# Substitutions in a minibinder against a bacterial CHRD domain

The starting design was a 64-residue minibinder with a helix followed by strands and loops. It had no reliably defined position on its target, a bacterial CHRD domain-containing protein, of which the sequence below may be a single domain. All structures and binding outcomes described here were predicted by computer, and none was measured.

Target sequence: MNLRSIGMLARAALAAALCAAPAAHAATEVFSAKLAGDNEVPPINSAGTATFHMELGSTITFSITFSGLSTNLLVAHLHFAPPKVAGGVMIFLCGGGNQPVCPAATSGTITGTISAANVTGPTTQGIDPGDLTSALEAVRDGDAYANMHTTKFPGGEIRGQVVRGKREKDKDKD

Starting design: SELHRKVMAIAKEKFPDIPEEDLELNIFENPRSTEDEWVVLVNVIFIEDGEEEYHDMLLFISKN

This is the structural model for those sequences.
Amino acid sequence: MNLRSIGMLARAALAAALCAAPAAHAATEVFSAKLAGDNEVPPINSAGTATFHMELGSTITFSITFSGLSTNLLVAHLHFAPPKVAGGVMIFLCGGGNQPVCPAATSGTITGTISAANVTGPTTQGIDPGDLTSALEAVRDGDAYANMHTTKFPGGEIRGQVVRGKREKDKDKD
Amino acid sequence: SELHRKVMAIAKEKFPDIPEEDLELNIFENPRSTEDEWVVLVNVIFIEDGEEEYHDMLLFISKN
């Protein structure tokens, strides 16, 4: 009853070829979003637009180029939800969550990095503060949207779903 | 806390049909807060018709 052959391994002891698996390569993953008021829930009639870019490599970097906001930007973040659904705050980009203050402007460019310190939840959706792994899985799964909040539209003025893009090198091969 | 109590009062006015015990508040302080004023984003969460509802408020709240 207890001879589950556990000792047979003798194995192969020699297969200690620590087959150093070929080193895992850090393939840079790229994501983008186009933000507009028509994507808000409910929709906002806004002249504002933005383009969000995000790269997952050895560090996580992002940029937002925006224009035409109705009033100065106060907060930008990624939320956890599919298109046309409102979700909890997940990753801060500026205006909280250990990120710098947002530019007091209706147009401009924001650049920065993302670490676990910038992940604030949402706990009700199963992502704890600091859980960068789960937050990045939400991004990879297409379940994140970028959102920019202004004084005039505190619930959000412009929004766009974050979608996977092609790597720049792959684009050049065509 | 004083901030949470003030935010809850505002949330109850905005969502009067949701009992207080069913309103979840996630409060995020903005770095523009001063010693005299909170600047906060509030994500208000409740269940309505079997679906979780998520609503954002951006509030400017005086400190006493």

Each candidate carried substitutions in the parent sequence, meaning the best binder design up to that point.

## Candidate 1

Binder proline 31, a loop residue with no established target contacts, was changed to asparagine. Predicted affinity for the target worsened, and the parent sequence was kept. The binder still had no settled position, so no contacts could explain the decline.

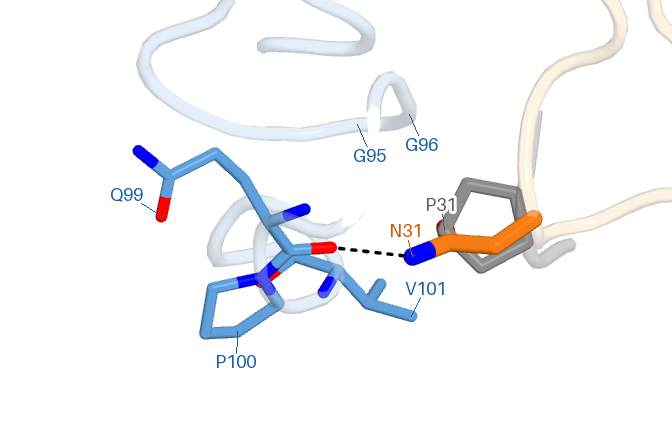
Proline 31 to asparagine, with the old side chain gray, the new one orange, and target residues including Gly95 and Val101 blue. Each close-up shows one of several predicted models, with close polar atoms joined by dashes; the text follows the consensus of the predictions, so the two can differ.

## Candidate 2

This candidate changed tyrosine 54 to threonine and aspartate 56 to methionine, both in the binder's third strand and without defined partners. Modelled target engagement was reduced relative to the parent sequence. No dependable binding arrangement emerged, and both substitutions were dropped.

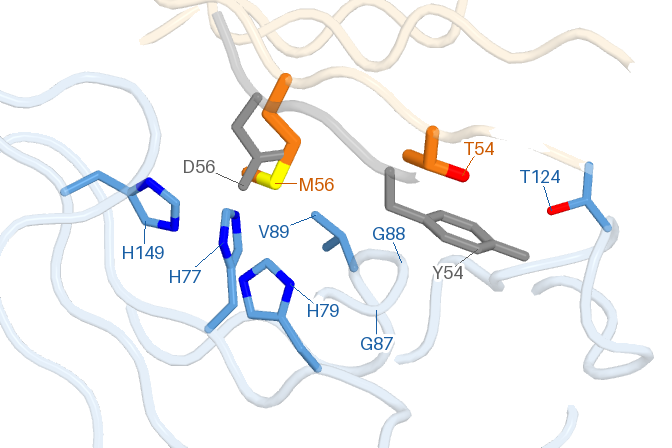
Tyrosine 54 to threonine and aspartate 56 to methionine, with target His77, Gly88, Thr124 and His149.

## Candidate 3

The substitutions were lysine 12 to valine in the binder's helix and glutamate 52 to methionine in its third strand, neither position having known contacts. They seemed to leave predicted affinity about the same. Placement remained uncertain, and the parent sequence stayed.

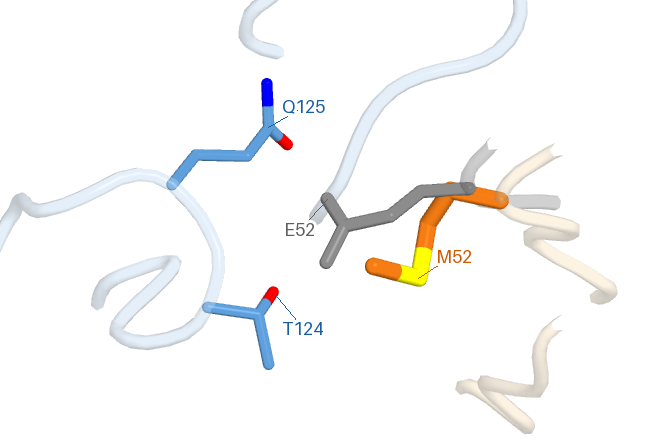
Glutamate 52 to methionine, with target Thr124 and Gln125.

## Candidate 4

Two acidic binder residues without assigned partners were replaced: glutamate 29 to isoleucine in the first strand, and aspartate 56 to methionine. Computed affinity worsened. Trading these charges for hydrophobic side chains produced no clear interface, and the pair was discarded.

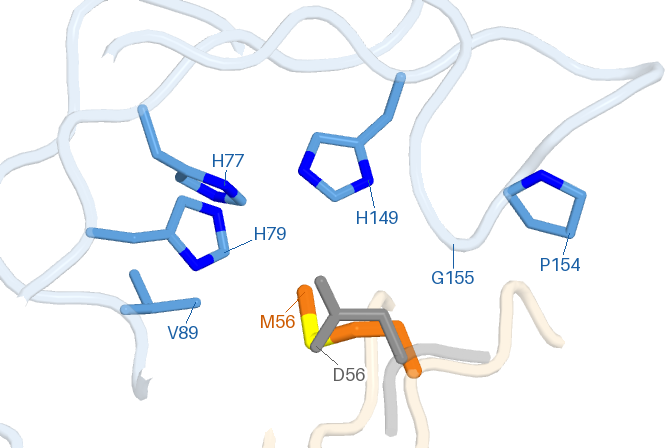
Aspartate 56 to methionine, with target His77, His149 and Gly155.

## Candidate 5

Binder asparagine 30, in a loop with no defined contacts, became leucine. Predicted engagement fell below that of the parent sequence, so asparagine stayed. Asparagine often supports turns, but the unresolved complex left the cause open.

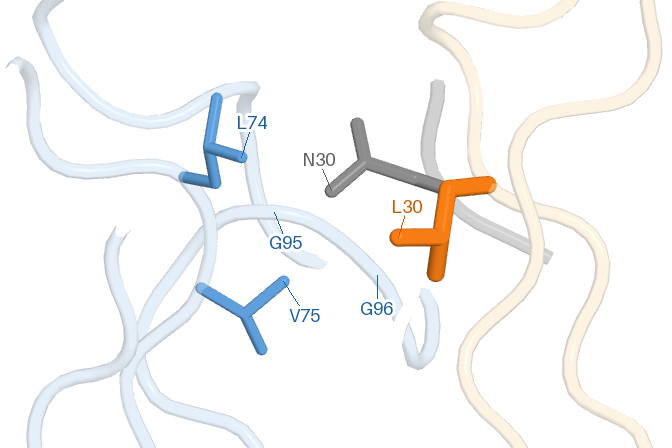
Asparagine 30 to leucine, with target Leu74, Val75, Gly95 and Gly96.

## Candidate 6

Leucine 41 to valine, in the binder's second strand, was paired with tyrosine 54 to arginine; neither original residue had established partners. The pair seemed to diminish predicted affinity and was rejected. There was no trustworthy interface to interpret.

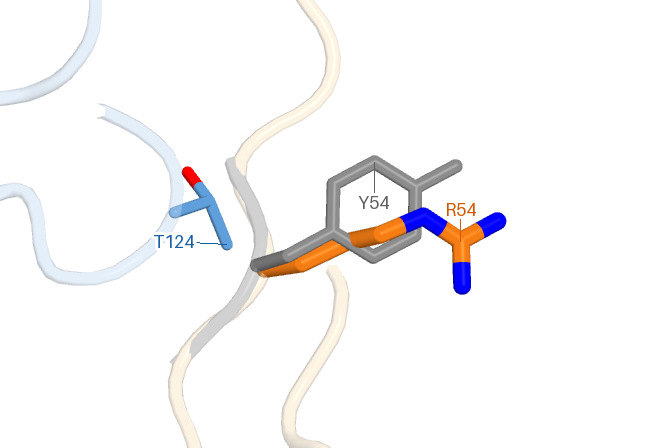
Tyrosine 54 to arginine, with target Thr124 and the old binder superimposed on the new pose.

## Candidate 7

This candidate changed proline 31 to leucine and glutamate 52 to glutamine, at binder positions still lacking known contacts. Expected affinity worsened, and neither was kept. The binder remained unplaced. Both candidates lacking Pro31 had now declined, possibly because its ring restrained the loop.

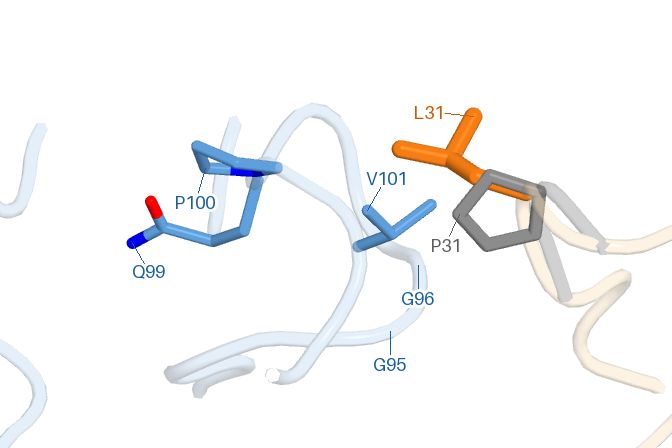
Proline 31 to leucine, with target Gly95, Pro100 and Val101.

## Candidate 8

Isoleucine 45 to glutamine and aspartate 56 to threonine altered the binder's second and third strands, where contacts were undefined. Modelled engagement was lower than for the parent sequence, which was retained. No convincing docking arrangement appeared to explain why.

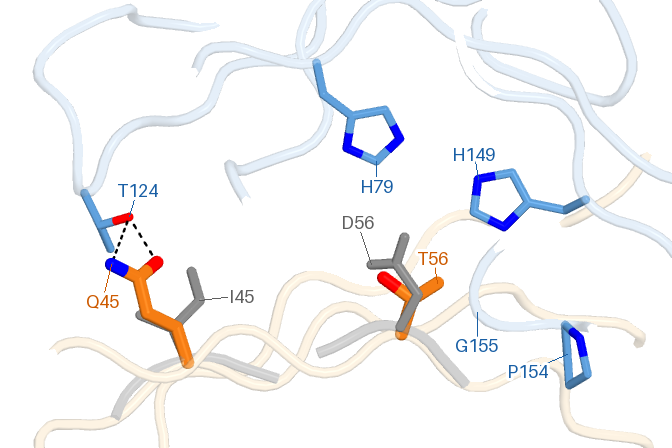
Isoleucine 45 to glutamine and aspartate 56 to threonine, with target His79, Thr124 and His149.

## Candidate 9

Phenylalanine 28 to tyrosine in the binder's first strand accompanied histidine 55 to proline in its third, again without known partners. The pair seemed to weaken predicted binding and was dropped. Placement stayed uncertain. Proline lacks a backbone amide hydrogen and may have disturbed the strand, although its effect was not isolated.

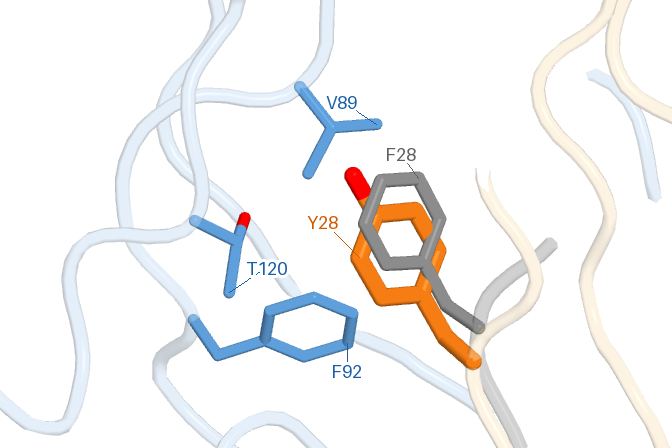
Phenylalanine 28 to tyrosine, with target Val89, Phe92 and Thr120.

## Candidate 10

Binder leucine 41, in the second strand and without defined contacts, became phenylalanine. Predicted affinity improved greatly, and this candidate became the parent sequence.

The binder now took up a well-defined position, with Phe41 against target Val75, His77, Val89 and His149. A broad, flat ring probably suited this patch because it could cover the hydrophobic valines while also meeting the histidine rings. One substitution had been enough to bring a whole modelled interface into place.

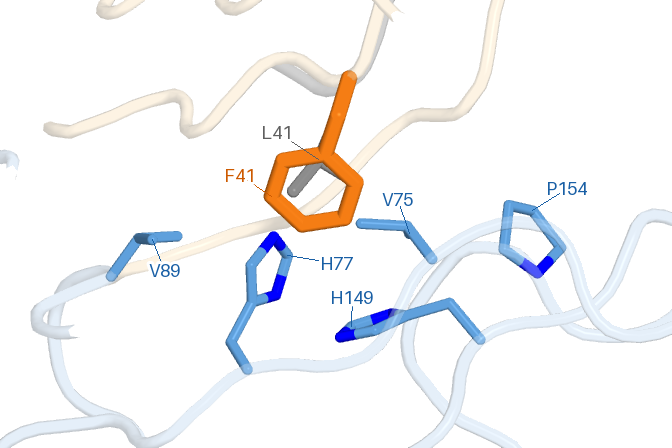
Leucine 41 to phenylalanine, with target Val75, His77, Val89 and His149.

## Candidate 11

This candidate changed phenylalanine 41 to methionine and tyrosine 54 to arginine. Binder Phe41 had covered the valine and histidine patch, while Tyr54 had lain along target Ala86, Gly87, Gly88 and Gln125 and hydrogen-bonded to Thr124. Computed engagement fell far below that of the parent sequence, and both were rejected. The binder lost its defined position, suggesting that flexible chains could not replace the two rings together.

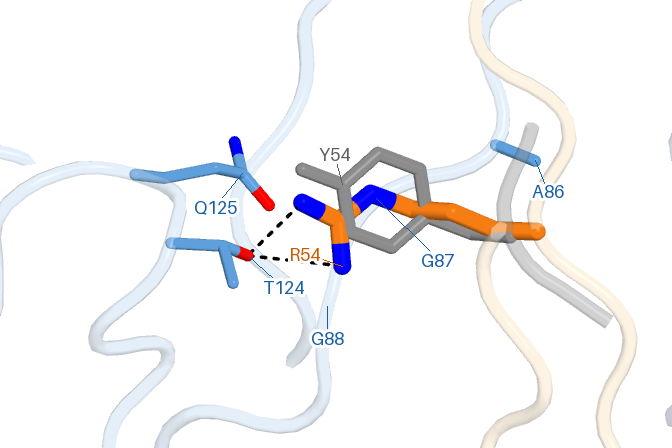
Tyrosine 54 to arginine, with target Ala86, Gly87, Gly88, Thr124 and Gln125.

## Candidate 12

Binder phenylalanine 60, which rested against target Leu74 from the third strand, became isoleucine. This seemed to diminish predicted affinity, and phenylalanine stayed. Ile60 made no persistent target contact, and binder Ile45 also lost its packing against target Thr124. The shorter, branched side chain probably could not reach the target leucine.

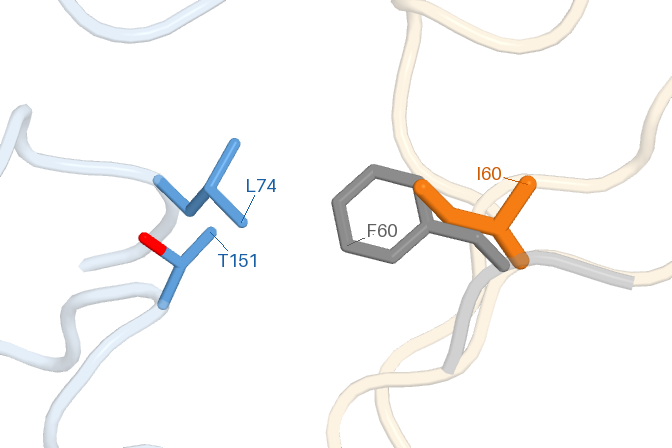
Phenylalanine 60 to isoleucine, with target Leu74 and Thr151.

## Candidate 13

Leucine 58 to isoleucine and phenylalanine 60 to lysine both altered the binder's third strand. Leu58 had touched target Leu74, Val75, His149 and Pro154, sharing the first with binder Phe60. Predicted affinity worsened, so neither was adopted.

Ile58 lost target Val75, Lys60 found no lasting partner, and binder Tyr54 lost its hydrogen bond to target Thr124. Poorer hydrophobic coverage was a plausible cause, though the two substitutions could not be weighed separately.

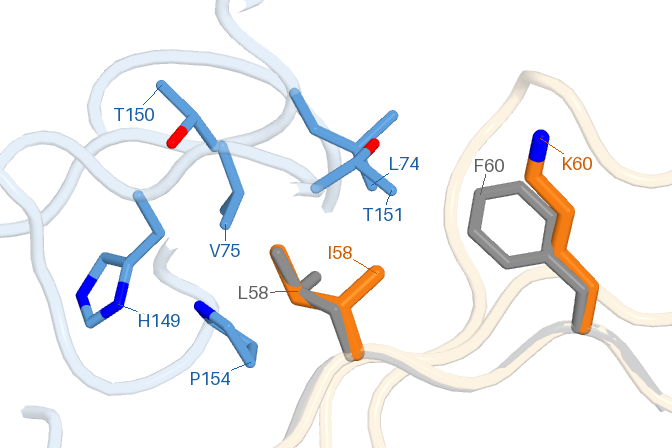
Leucine 58 to isoleucine and phenylalanine 60 to lysine, with target Leu74, Val75, His149 and Pro154.

## Candidate 14

Phenylalanine 41 to glycine and leucine 58 to arginine replaced two binder residues that both touched target Val75 and His149. Modelled engagement was sharply reduced relative to the parent sequence, which was kept. The binder could no longer be placed reliably. Removing a ring while introducing a charge probably dismantled the hydrophobic centre of the interface.

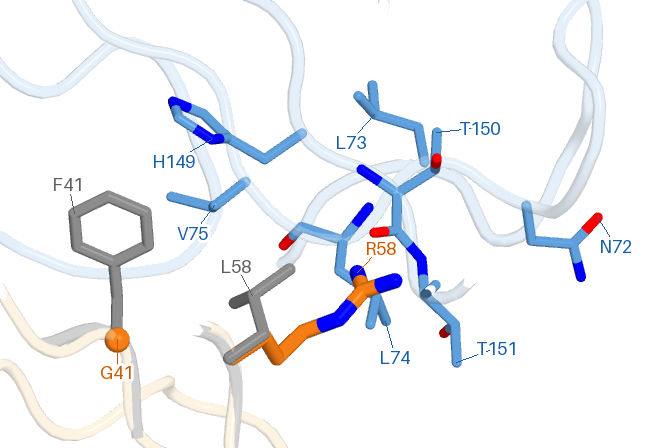
Phenylalanine 41 to glycine and leucine 58 to arginine, superimposed on the earlier design's pose, with target Leu74, Val75 and His149.

## Candidate 15

This candidate changed phenylalanine 41 to tyrosine, over the valine and histidine patch, and glutamate 52 to leucine, where the binder only grazed target Thr124. The pair seemed to lower predicted affinity and was discarded.

Binder Tyr41 kept the same partners, while Leu52 had no consistent contact. Binder Tyr54 gained a hydrogen bond to target Gln125, but binder Phe60 lost target Leu74. The added hydroxyl may have shifted the fit, although the leucine could also have been responsible.

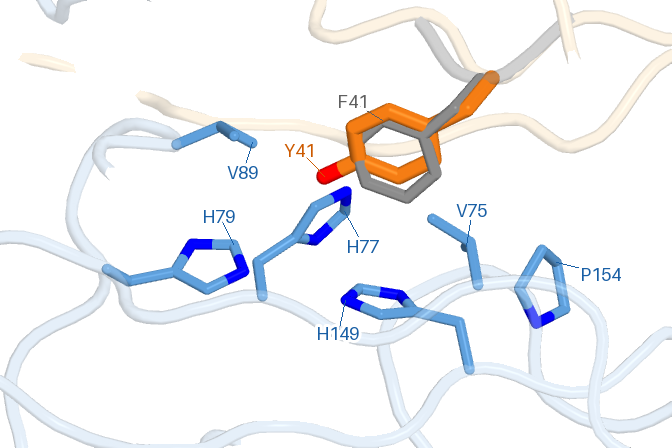
Phenylalanine 41 to tyrosine, with target Val75, His77, Val89 and His149.

## Candidate 16

Tyrosine 54 to arginine was tested alone, replacing the binder ring that lay along target Ala86, Gly87, Gly88 and Gln125. Expected affinity worsened, and tyrosine stayed.

Arg54 preserved the hydrogen bond to target Thr124 but lost the packing. Glycines leave backbone exposed, and a flat ring probably covered it better. The decline was smaller than in candidate 11, suggesting that the methionine there had added to the damage.

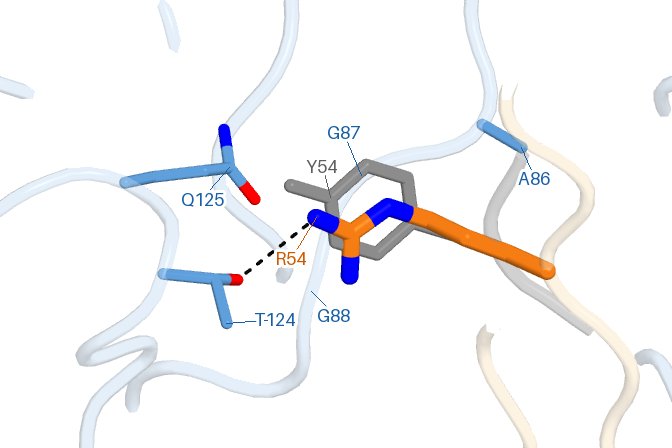
Tyrosine 54 to arginine, with target Ala86 through Gly88, Thr124 and Gln125.

## Candidate 17

Lysine 12 to alanine was combined with asparagine 43 to glutamine. Binder Lys12, in the helix, had no regular target contact, while Asn43, in the second strand, only brushed target Gly88 and Val89. Predicted engagement improved greatly relative to the parent sequence, and both substitutions were carried forward.

Gln43 packed against target Gly88 and Val89 and hydrogen-bonded to the backbone of Gly87 and Val89. Its extra methylene probably brought the amide within reach of that loop. Ala12 made no lasting contact but may have favored the helix, and neither substitution was tested alone.

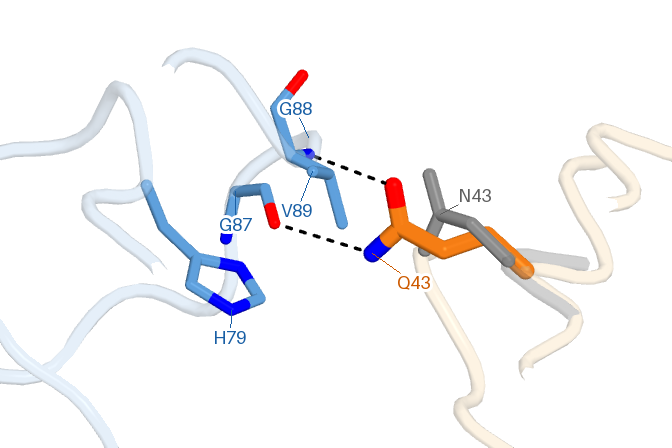
Asparagine 43 to glutamine, with target His79, Gly87, Gly88 and Val89.

## The resulting design

Candidate 17 was the best overall, with predicted binding far better than at the start. It carried lysine 12 to alanine, leucine 41 to phenylalanine and asparagine 43 to glutamine.

Final sequence: SELHRKVMAIAAEKFPDIPEEDLELNIFENPRSTEDEWVVFVQVIFIEDGEEEYHDMLLFISKN

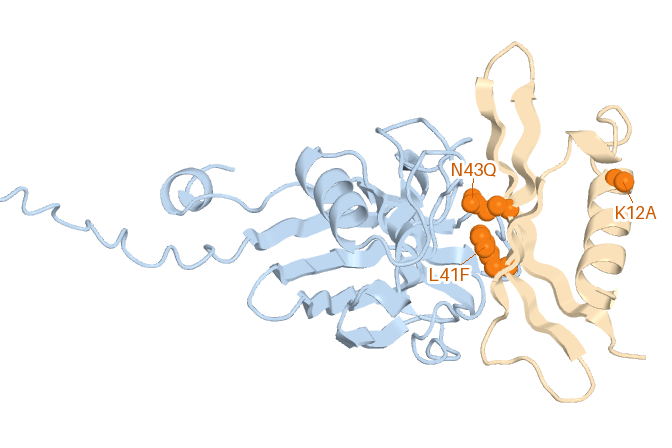
The whole final complex, with the target pale blue, the binder pale orange, and side chains that differ from the start as orange spheres.

## What this target wants from a binder

The predictions favored phenylalanine at binder position 41, against target Val75, His77, Val89 and His149. Hydrophobic Leu58 and Phe60 extended the binder's coverage to target Leu74, while binder Asp56 lay against target His149 and Gly155. Along the target loop from Ala86 to Val89, the favored binder residues were Tyr54, offering both a flat ring and hydrogen bonding, and Gln43, an amide long enough to reach backbone, though tested only alongside Ala12.

Elsewhere in the final model, binder Phe28 covered target Val89, Phe92 and Thr120. The binder loop of Asn30, Pro31 and Arg32 packed against target Gly95 and Val101 and hydrogen-bonded to target backbone. Positions 28, 30 and 31 were varied only before an interface was defined, and 32 never, so their preferences were less certain.

The predictions argued against arginine at binder position 54 and isoleucine at 60. With less certainty, because the substitutions came in pairs, they also disfavored replacing Phe41 with a small, flexible or hydroxyl-bearing residue, or putting positive charge at 58 or 60.